The target is a bacterial EfeO-type cupredoxin-like domain-containing protein.

Target sequence: MRPATLWGLFFAGLLTLPAYGVEETTVQLVARDGKFFPAELIVPQGRKIRIEIRNEGKDPVEFESMELRKEKVLAPDSKSVVVIVPQQPGSYKFFDDFHPKTGQGVLVVK

Starting nanobody, numbered sequentially rather than by an antibody scheme: QVQLVETGGGLVQPGGSLRLSCTASGFTFSKYLMYWVRQAPGKGLEWLSGITKYNEPLSYARSVKGRFTISRDNAKNTLYLQMNSLQPDDTAVYFCVKLTKDEELGTAKHYWGQGTQVTVSS

Folding the sequences together gives this model.
């Protein structure tokens, strides 16, 4: 009695390893007239957050957040990106230190 | 008292180079964003480039990208602009600017140097 060979070429060739990474969410942020638009960015928890910032103003602008530990300065008429690791639910303030009275915003993680 | 003094301007032929310097006093130079602007005859101000307190250049104006290089030396309290491949359209007064905030108004505050003339002519 011969045992069946177990070597009938089982392809684990569908080794589609899921990309075992944190999903990313992208939001848009515009700085102009000493303000951020929108002033509130809403993102889901558990995701990397890609903030695409455009400075439409005539001055340098700063995206600064002590809570997120981010500081980025943008030239007039320029774009940049801030990437933030996943955060717990909550509100995380950011501001433009060159326009601290008007240039405020919040990242809301839900 | 904040003082910014630009030097290194002058007359240069097309294709030539100049290095502008801006010597700062009256504040802790290493703590502030600094930038260059220029004003050509009969024209408005053009923002050229800035450099962060971390010695990181910002984007350059398209008119000068690839030809001009901003830098700073915090030990010498000096901001620089290396200008290569100069063209007649680069003729302007060049100003050094410190950017900070107005504590009372909560808006941007600018401190300007006196400017240095650059003339590019045959």
């Amino acid at each position: 009695m011969r045992p069946a060979t177990l070597w009938g070429l089982f392809f684990a060739g569908l080794l589609t390893l899921p990309a075992y990474g944190v999903e990313e969410t992208t939001v848009q942020l515009v700085a102009r007239d000493g303000k951020f638009f929108p002033a509130e960015l809403i993102v889901p928890q558990g995701r990397k957050i890609r903030i695409e910032i455009r400075n439409e103003g005539k001055d340098p602008v700063e995206f600064e957040s002590m809570e997120l530990r981010k500081e980025k300065v943008l030239a007039p008429d320029s774009k940049s990106v801030v990437v933030i690791v996943p955060q717990q639910p909550g509100s995380y303030k950011f501001f433009d230190d060159f326009h601290p009275k008007t240039g405020q915003g919040v990242l809301v993680v839900k | 008292q904040v003082q910014l003094v630009e030097t290194g301007g002058g007359l240069v032929q097309p294709g030539g180079s100049l290095r502008l310097s801006c010597t700062a006093s009256g504040f802790t130079f290493s703590k502030y964003l600094m930038y260059w602007v220029r004003q050509a005859p009969g024209k408005g101000l053009e923002w050229l480039s800035g450099i962060t307190k971390y010695n990181e250049p910002l984007s350059y104006a398209r008119s000068v990208k690839g030809r001009f290089t901003i830098s700073r030396d915090n030990a010498k309290n000096t901001l620089y602009l290396q200008m290569n491949s100069l063209q007649p359209d680069d003729t302007a007064v060049y100003f050094c600017v410190k950017l900070t905030k107005d504590e009372e108004l909560g808006t941007a505050k600018h401190y300007w140097g006196q400017g240095t003339q650059v003339t590019v002519s045959s």

All structures and binding outcomes described here are computed predictions, not measurements.

## Trial 1: Y35F, T100V, K101R

Swapping Y35F, T100V and K101R into the starting design gives a far poorer predicted binder. Beforehand, binder Y35 in CDR1 rests against target P60, while in CDR3 T100 grazes target F98. Binder K101 lies along target D97 and P100, forming a salt bridge with the aspartate. The swaps are chemically mild, yet the variant cannot be placed reliably on the target, and none can be singled out. The starting design remains the incumbent.

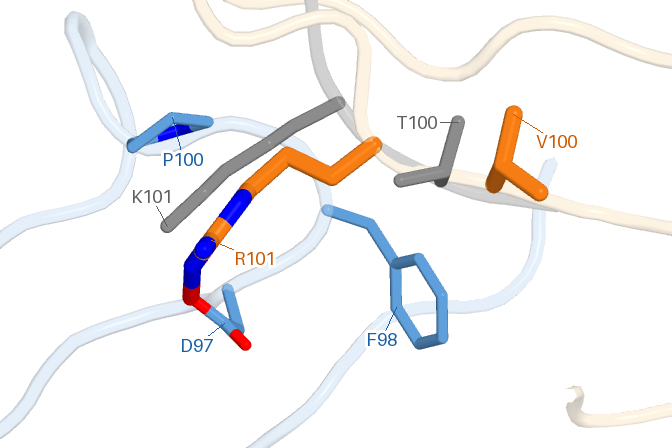
K101R and T100V near target D97, F98 and P100, with old side chains gray, new ones orange and target residues blue. Throughout, dashed lines are the polar contacts of just the one model drawn; only those that persist from model to model count as bonds in the text.

## Trial 2: L99A, K101H, H110W

L99A, K101H and H110W bring a large predicted loss. In the incumbent, binder L99 meets the rings of target P60 and F98, and H110 hydrogen-bonds to target D59. Alanine offers less nonpolar surface, histidine is shorter than lysine and usually uncharged, and tryptophan adds bulk at a polar contact. Any of these could hurt, but there is no trustworthy pose to check.

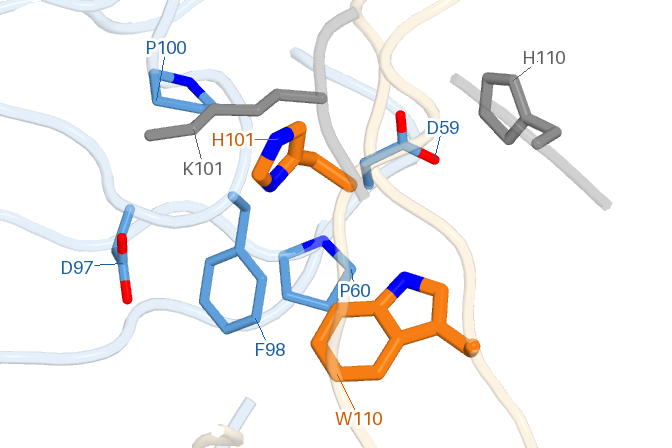
K101H and H110W with target D59, P60, D97, F98 and P100.

## Trial 3: T107M

On its own, T107M ranks far worse. Binder T107 only skims target F98, H99 and P100, so its contacts do little to explain why the variant has no dependable pose. Perhaps the short, branched threonine helps set the shape of CDR3.

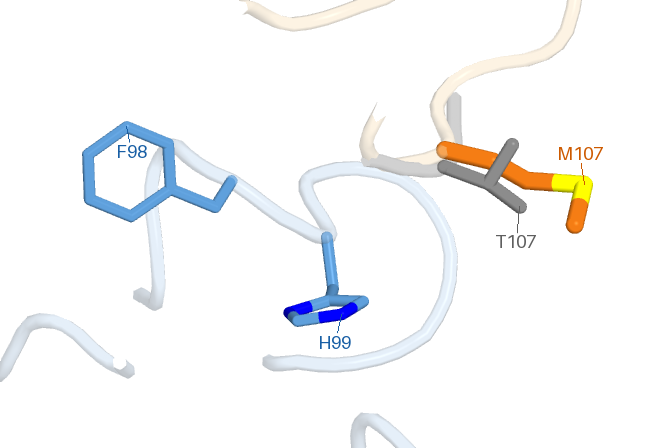
T107M beside target F98 and H99.

## Trial 4: L99K, K101Y, T107W

L99K, K101Y and T107W together are expected to hurt badly. The first puts a charge where leucine met the nonpolar target P60 and F98. The second removes the charge paired with target D97, and the third adds a large ring at the rim of the interface. These are plausible mismatches only, since the new binding geometry is uncertain.

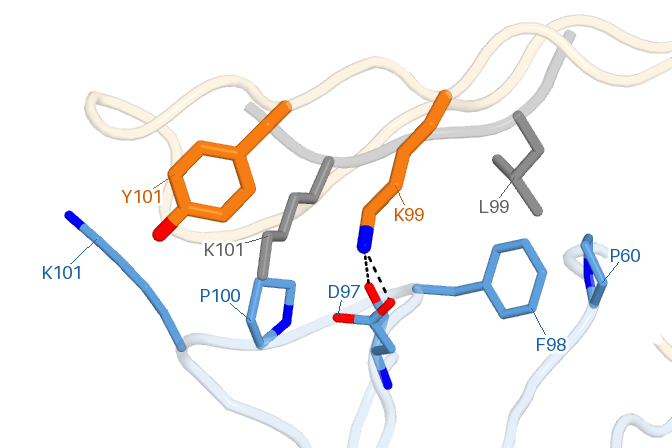
K101Y and L99K with target P60, D97, F98, P100 and K101.

## Trial 5: T100V, G106D

With T100V and G106D, the modelled interface deteriorates sharply. Binder T100 has only a glancing contact with target F98, whereas G106 makes a main-chain hydrogen bond with the backbone of target K101. Aspartate allows fewer backbone conformations than glycine and may disturb this loop, though the variant yields no reliable placement to confirm it.

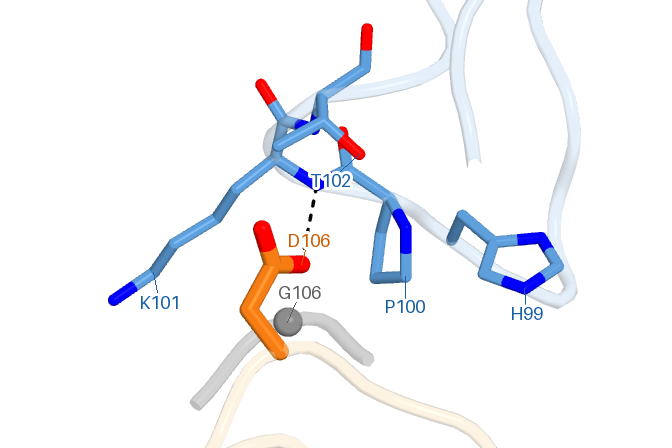
G106D near target H99, P100, K101 and T102.

## Trial 6: L58I, S59R, L99R

The variant carrying L58I, S59R and L99R is a much poorer predicted binder. In the incumbent's CDR2, L58 sits against target V73 and A75, and S59 brushes A75 and S78. Isoleucine reshapes a nonpolar contact, and the arginines add length and charge, one of them facing target P60 and F98. That position looks ill suited to a charge, but the pose is unresolved and the swaps are not separated.

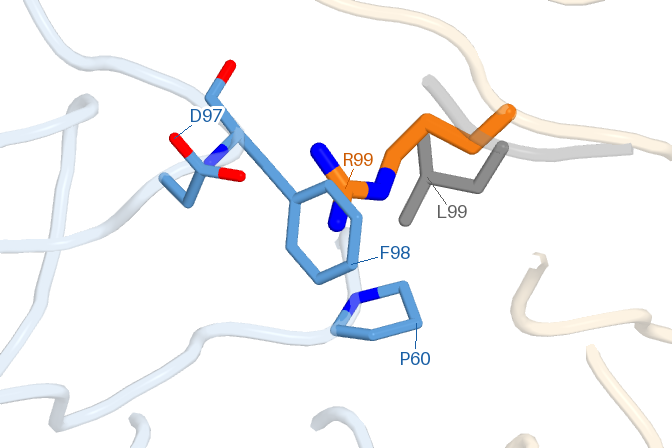
L99R with target P60, D97 and F98, the variant overlaid on the earlier design's pose.

## Trial 7: F29P, K101R

F29P with K101R gives a predicted gain and becomes the incumbent. Binder R101 keeps the lysine's salt bridge to target D97 and its contact with P100, and adds a hydrogen bond to the D97 backbone. Arginine's broad guanidinium group is well suited to engaging a carboxylate and a carbonyl together.

Binder position 29 has no lasting target contact before or after, but nearby K31 gains salt bridges to target E62, E64 and E71. Proline may reshape CDR1 so that this lysine faces the acidic patch. Either swap or both could account for the gain.

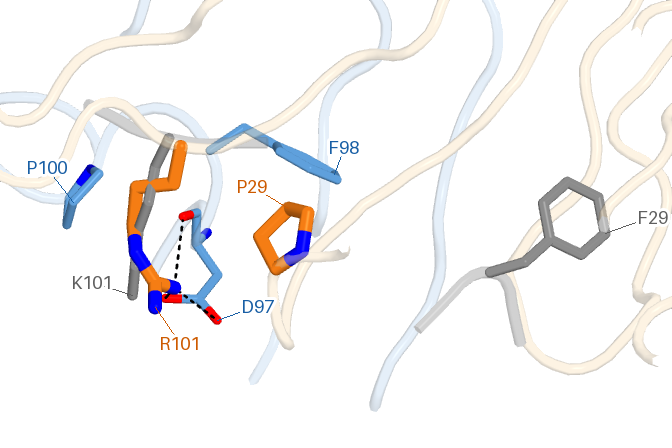
K101R and F29P, shown with target D97, F98 and P100.

## Trial 8: Y35F, N55D, G106D

Adding Y35F, N55D and G106D to the new incumbent causes a large predicted loss. Binder Y35 loses its hydroxyl beside target P60, N55 has no regular partner, and G106 supplies the backbone bond to target K101. Extra negative charge might be unwelcome near an acidic site, but without a credible pose the cause stays open.

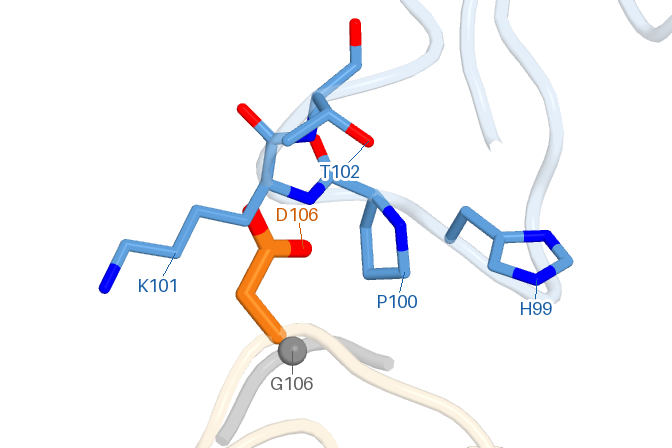
G106D with target H99, P100, K101 and T102, the variant superposed on the earlier design's pose.

## Trial 9: G106D

G106D alone ranks far worse than the incumbent. Binder D106 lies against target P100 and K101, but the backbone hydrogen bond is gone and the nanobody adopts a different pose. No salt bridge with the target lysine takes its place. In this sequence background, the new side-chain contacts apparently do not make up for the rearrangement.

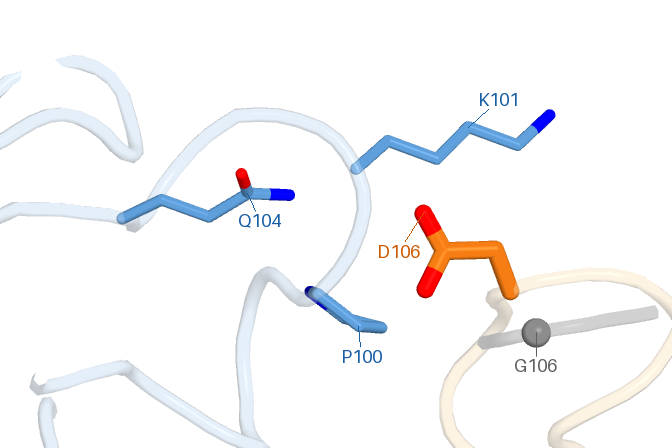
G106D with target P100, K101 and Q104, the old binder overlaid on the new pose.

## Trial 10: G106D, T107E, H110L

The modelled interface deteriorates greatly under G106D, T107E and H110L. Adjacent acids replace the binder glycine bonded to target K101 and the threonine that skims target F98 and H99. Leucine's side chain cannot reproduce the hydrogen bond from H110 to target D59. The complex is too uncertain to show what the new residues do instead.

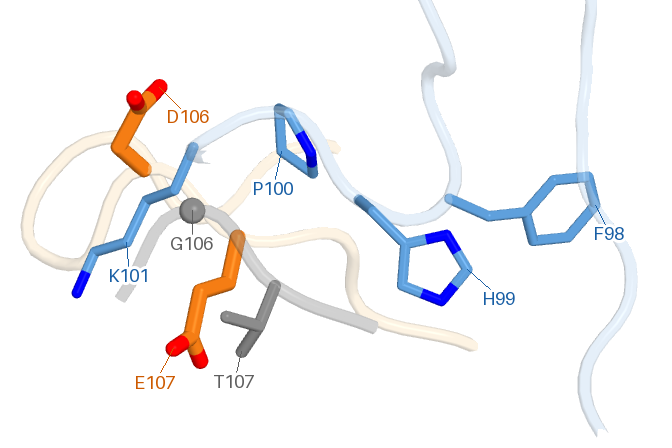
G106D and T107E near target F98, H99, P100 and K101.

## Trial 11: S30R, G106D

Pairing S30R with G106D makes a far poorer predicted binder. Binder position 30 finds no stable partner as either serine or arginine, and D106 only brushes target P100, K101 and Q104. As the pose shifts, binder K31 loses its salt bridges to target E62 and E71 and its contact with F98. Adding positive charge next to K31 does not, in this variant, recruit the acidic patch.

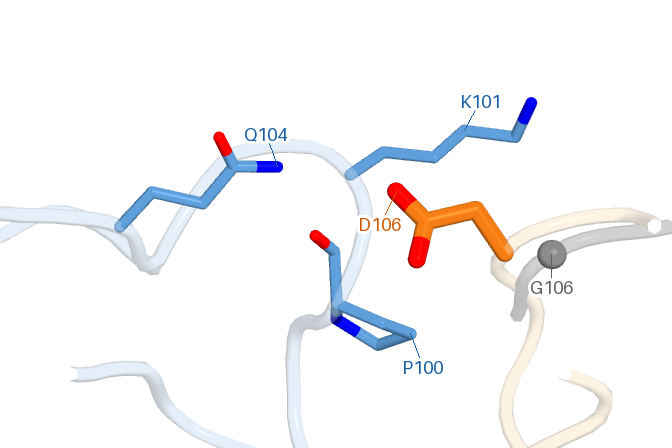
G106D beside target P100, K101 and Q104, with the old binder superposed on the new pose.

## Trial 12: G106D, H110K

A large predicted loss follows from G106D with H110K. Binder D106 touches target K101 without the backbone bond, and K110 fails to keep histidine's contact with target D59 despite its complementary charge. The nanobody shifts, bringing its T52 against target E71, Y54 against R69, and K53 into a salt bridge with E64. These CDR2 contacts seem a poor exchange, since binder K31 also loses its bridges to target E62, E64 and E71.

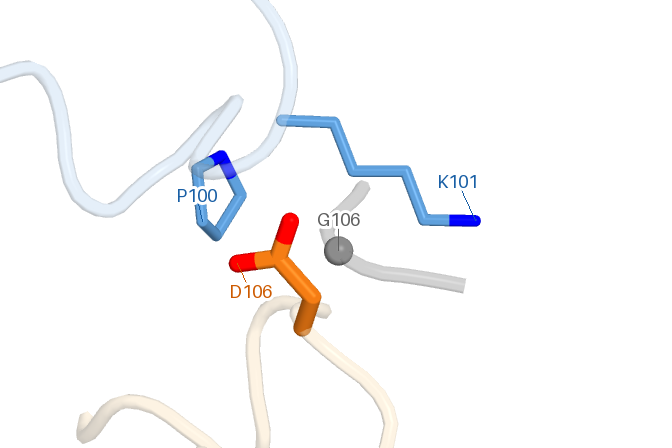
G106D next to target P100 and K101.

## Trial 13: P29F, G106D, T107E

The reversion P29F, combined with G106D and T107E, ranks worse. Binder F29 stays off the target, D106 meets target P100, and E107 forms a salt bridge with target K101. In the shifted pose, binder Y35, W47 and T52 gain contacts with target F98, V73 and E71 respectively, while K31 again parts from the glutamates. The new charge pair may explain why the loss is milder than in the preceding trials, though T107E is not isolated.

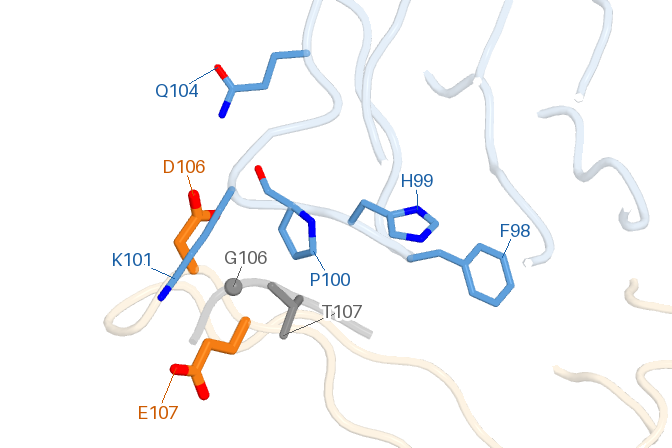
G106D and T107E with target F98, H99, P100, K101 and Q104.

## Trial 14: Y32P, Y35F

Y32P plus Y35F is expected to hurt severely. In the incumbent, binder Y32 grazes target F98 and Y35 leans on P60, while the variant has no convincing placement. Proline removes an aromatic ring and a backbone hydrogen-bond donor right beside binder K31, which could distort CDR1. The missing Y35 hydroxyl may also matter.

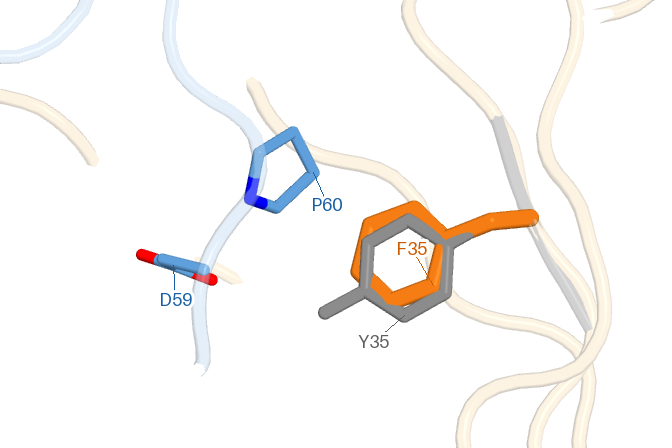
Y35F near target D59 and P60, the variant overlaid on the earlier design's pose.

## Trial 15: L99I, A108Y

After L99I and A108Y, the modelled interface deteriorates markedly. Binder I99 retains the contacts with target P60 and F98. Y108 touches F98 but lacks alanine's backbone hydrogen bond to it and its contact with target H99. Binder Y35 and W47 also come away from P60, and H110 loses its bond to D59. Added bulk or altered branching probably disturbs the fit well beyond the swapped residues.

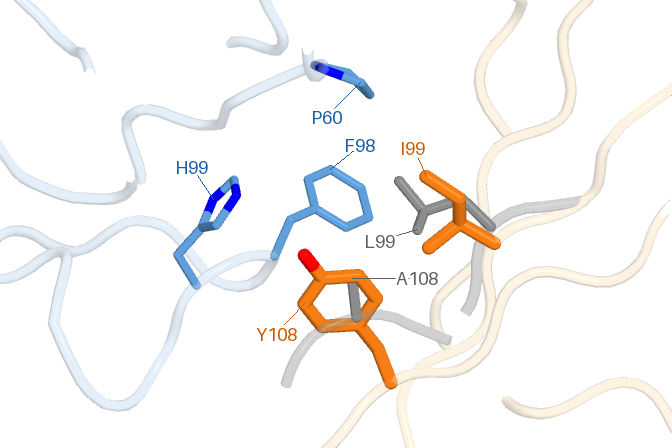
A108Y and L99I with target P60, F98 and H99, the old binder placed on the new pose.

## Trial 16: L58F, L99F

L58F and L99F produce a much poorer predicted binder. Binder F58 keeps target V73 but loses A75, while F99 reaches target D59 as well as P60 and F98. Elsewhere, binder K53 gains a salt bridge to target D97 and Y54 settles against E71, but K31 loses its bridges to E62, E64 and E71. The larger rings may prevent the nanobody from seating as it does with leucines.

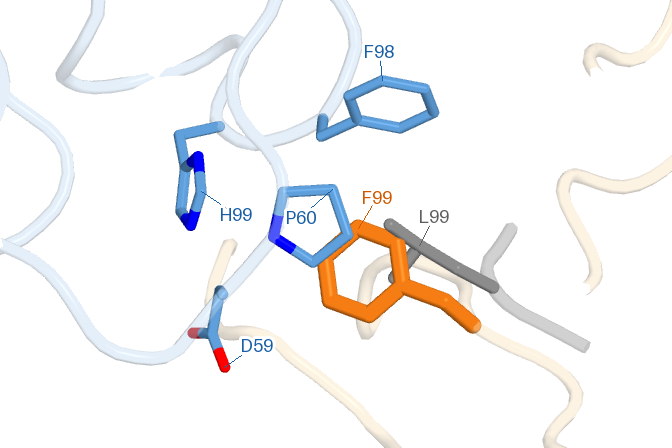
L99F among target D59, P60, F98 and H99.

## Trial 17: M34E, L105K, G106D

M34E, L105K and G106D together rank better, and all are carried into the new incumbent. Binder position 34 has no persistent target contact either way, and K105 gives up leucine's faint touch on target K101. D106 rests on target P100 instead of making the backbone bond. Binder A108 now lies against target F98 but loses its backbone bond there and its contact with H99. Binder L99 leaves target P60, and binder E103 comes close to the like-charged target D97.

These contacts do not explain the gain. Because G106D alone is a large predicted loss on the same background, M34E, L105K or both evidently change the result, perhaps by altering how CDR3 folds.

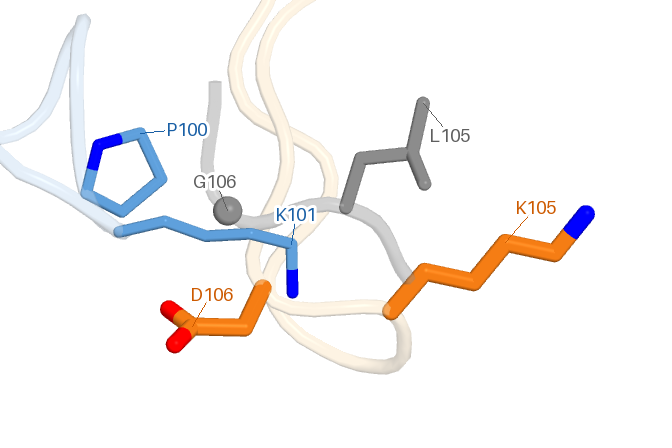
G106D and L105K with target P100 and K101, the old binder overlaid on the new pose.

## Trial 18: T100V

T100V alone yields a better predicted binder and is kept. Neither threonine nor valine at this binder position holds a target contact, so the effect is presumably indirect. Replacing a hydroxyl with a methyl preserves the branched shape and may steady CDR3 between binder L99 and R101. The same swap appears in the large losses of trials 1 and 5, where its companions or the different background may be responsible.

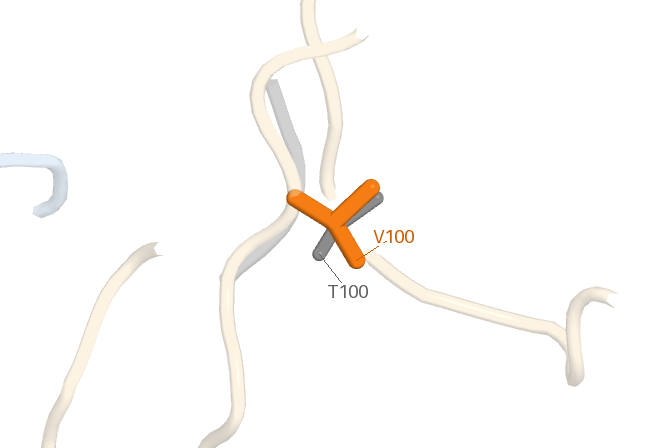
T100V, with no target residue near enough to be drawn.

## What the predictions favor

The best design overall is that of trial 18, which carries F29P, M34E, T100V, K101R, L105K and G106D. It ranks far better than the start, and its interface is modelled with confidence.

Final sequence: QVQLVETGGGLVQPGGSLRLSCTASGFTPSKYLEYWVRQAPGKGLEWLSGITKYNEPLSYARSVKGRFTISRDNAKNTLYLQMNSLQPDDTAVYFCVKLVRDEEKDTAKHYWGQGTQVTVSS

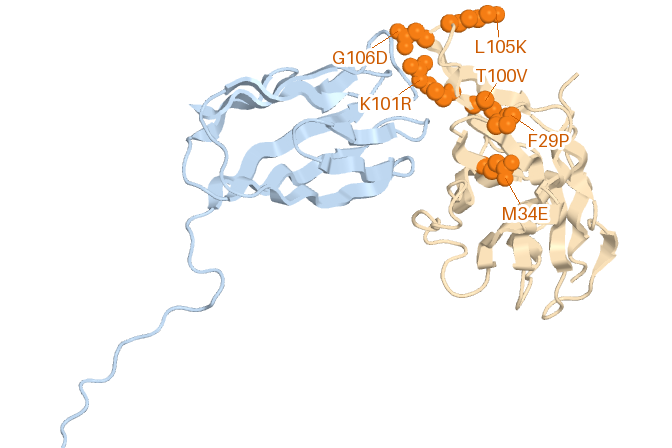
The whole final complex, with the target pale blue, the binder pale orange and side chains that differ from the start as orange spheres.

The predictions favor well-placed positive charges against the target's acids. Binder K31 bridges to target E62, E64, E71 and D97 and also lies against F98, and every variant seen to lose its glutamate bridges ranks worse. Binder R101 engages both the side chain and the backbone of target D97 and rests on P100. Histidine at binder position 110 supplies the hydrogen bond to target D59, and variants with tryptophan, leucine or lysine there all rank far worse, though each has other swaps.

The nonpolar surface appears to suit leucines flanked by the existing aromatics. Binder L33 covers target P60, V73 and F98, L58 covers V73 and A75, and L99 meets F98. Around them, binder Y35 sits on target P60, framework W47 on A75 and P76, and the small A108 on F98. Smaller, charged, beta-branched and aromatic replacements for L99 all accompany large predicted losses, as does Y35F, although none is tested alone.

Residues with little target contact also count, probably through loop shape. Valine is favored at binder position 100 in the final background, and proline at 29 is supported only together with R101. Aspartate at 106, against target P100, is favored only alongside E34 and K105. The predictions argue against introducing it without them, against enlarging T107 or A108, against putting charge or extra bulk at L99, and against changes that draw K31 away from the acidic patch.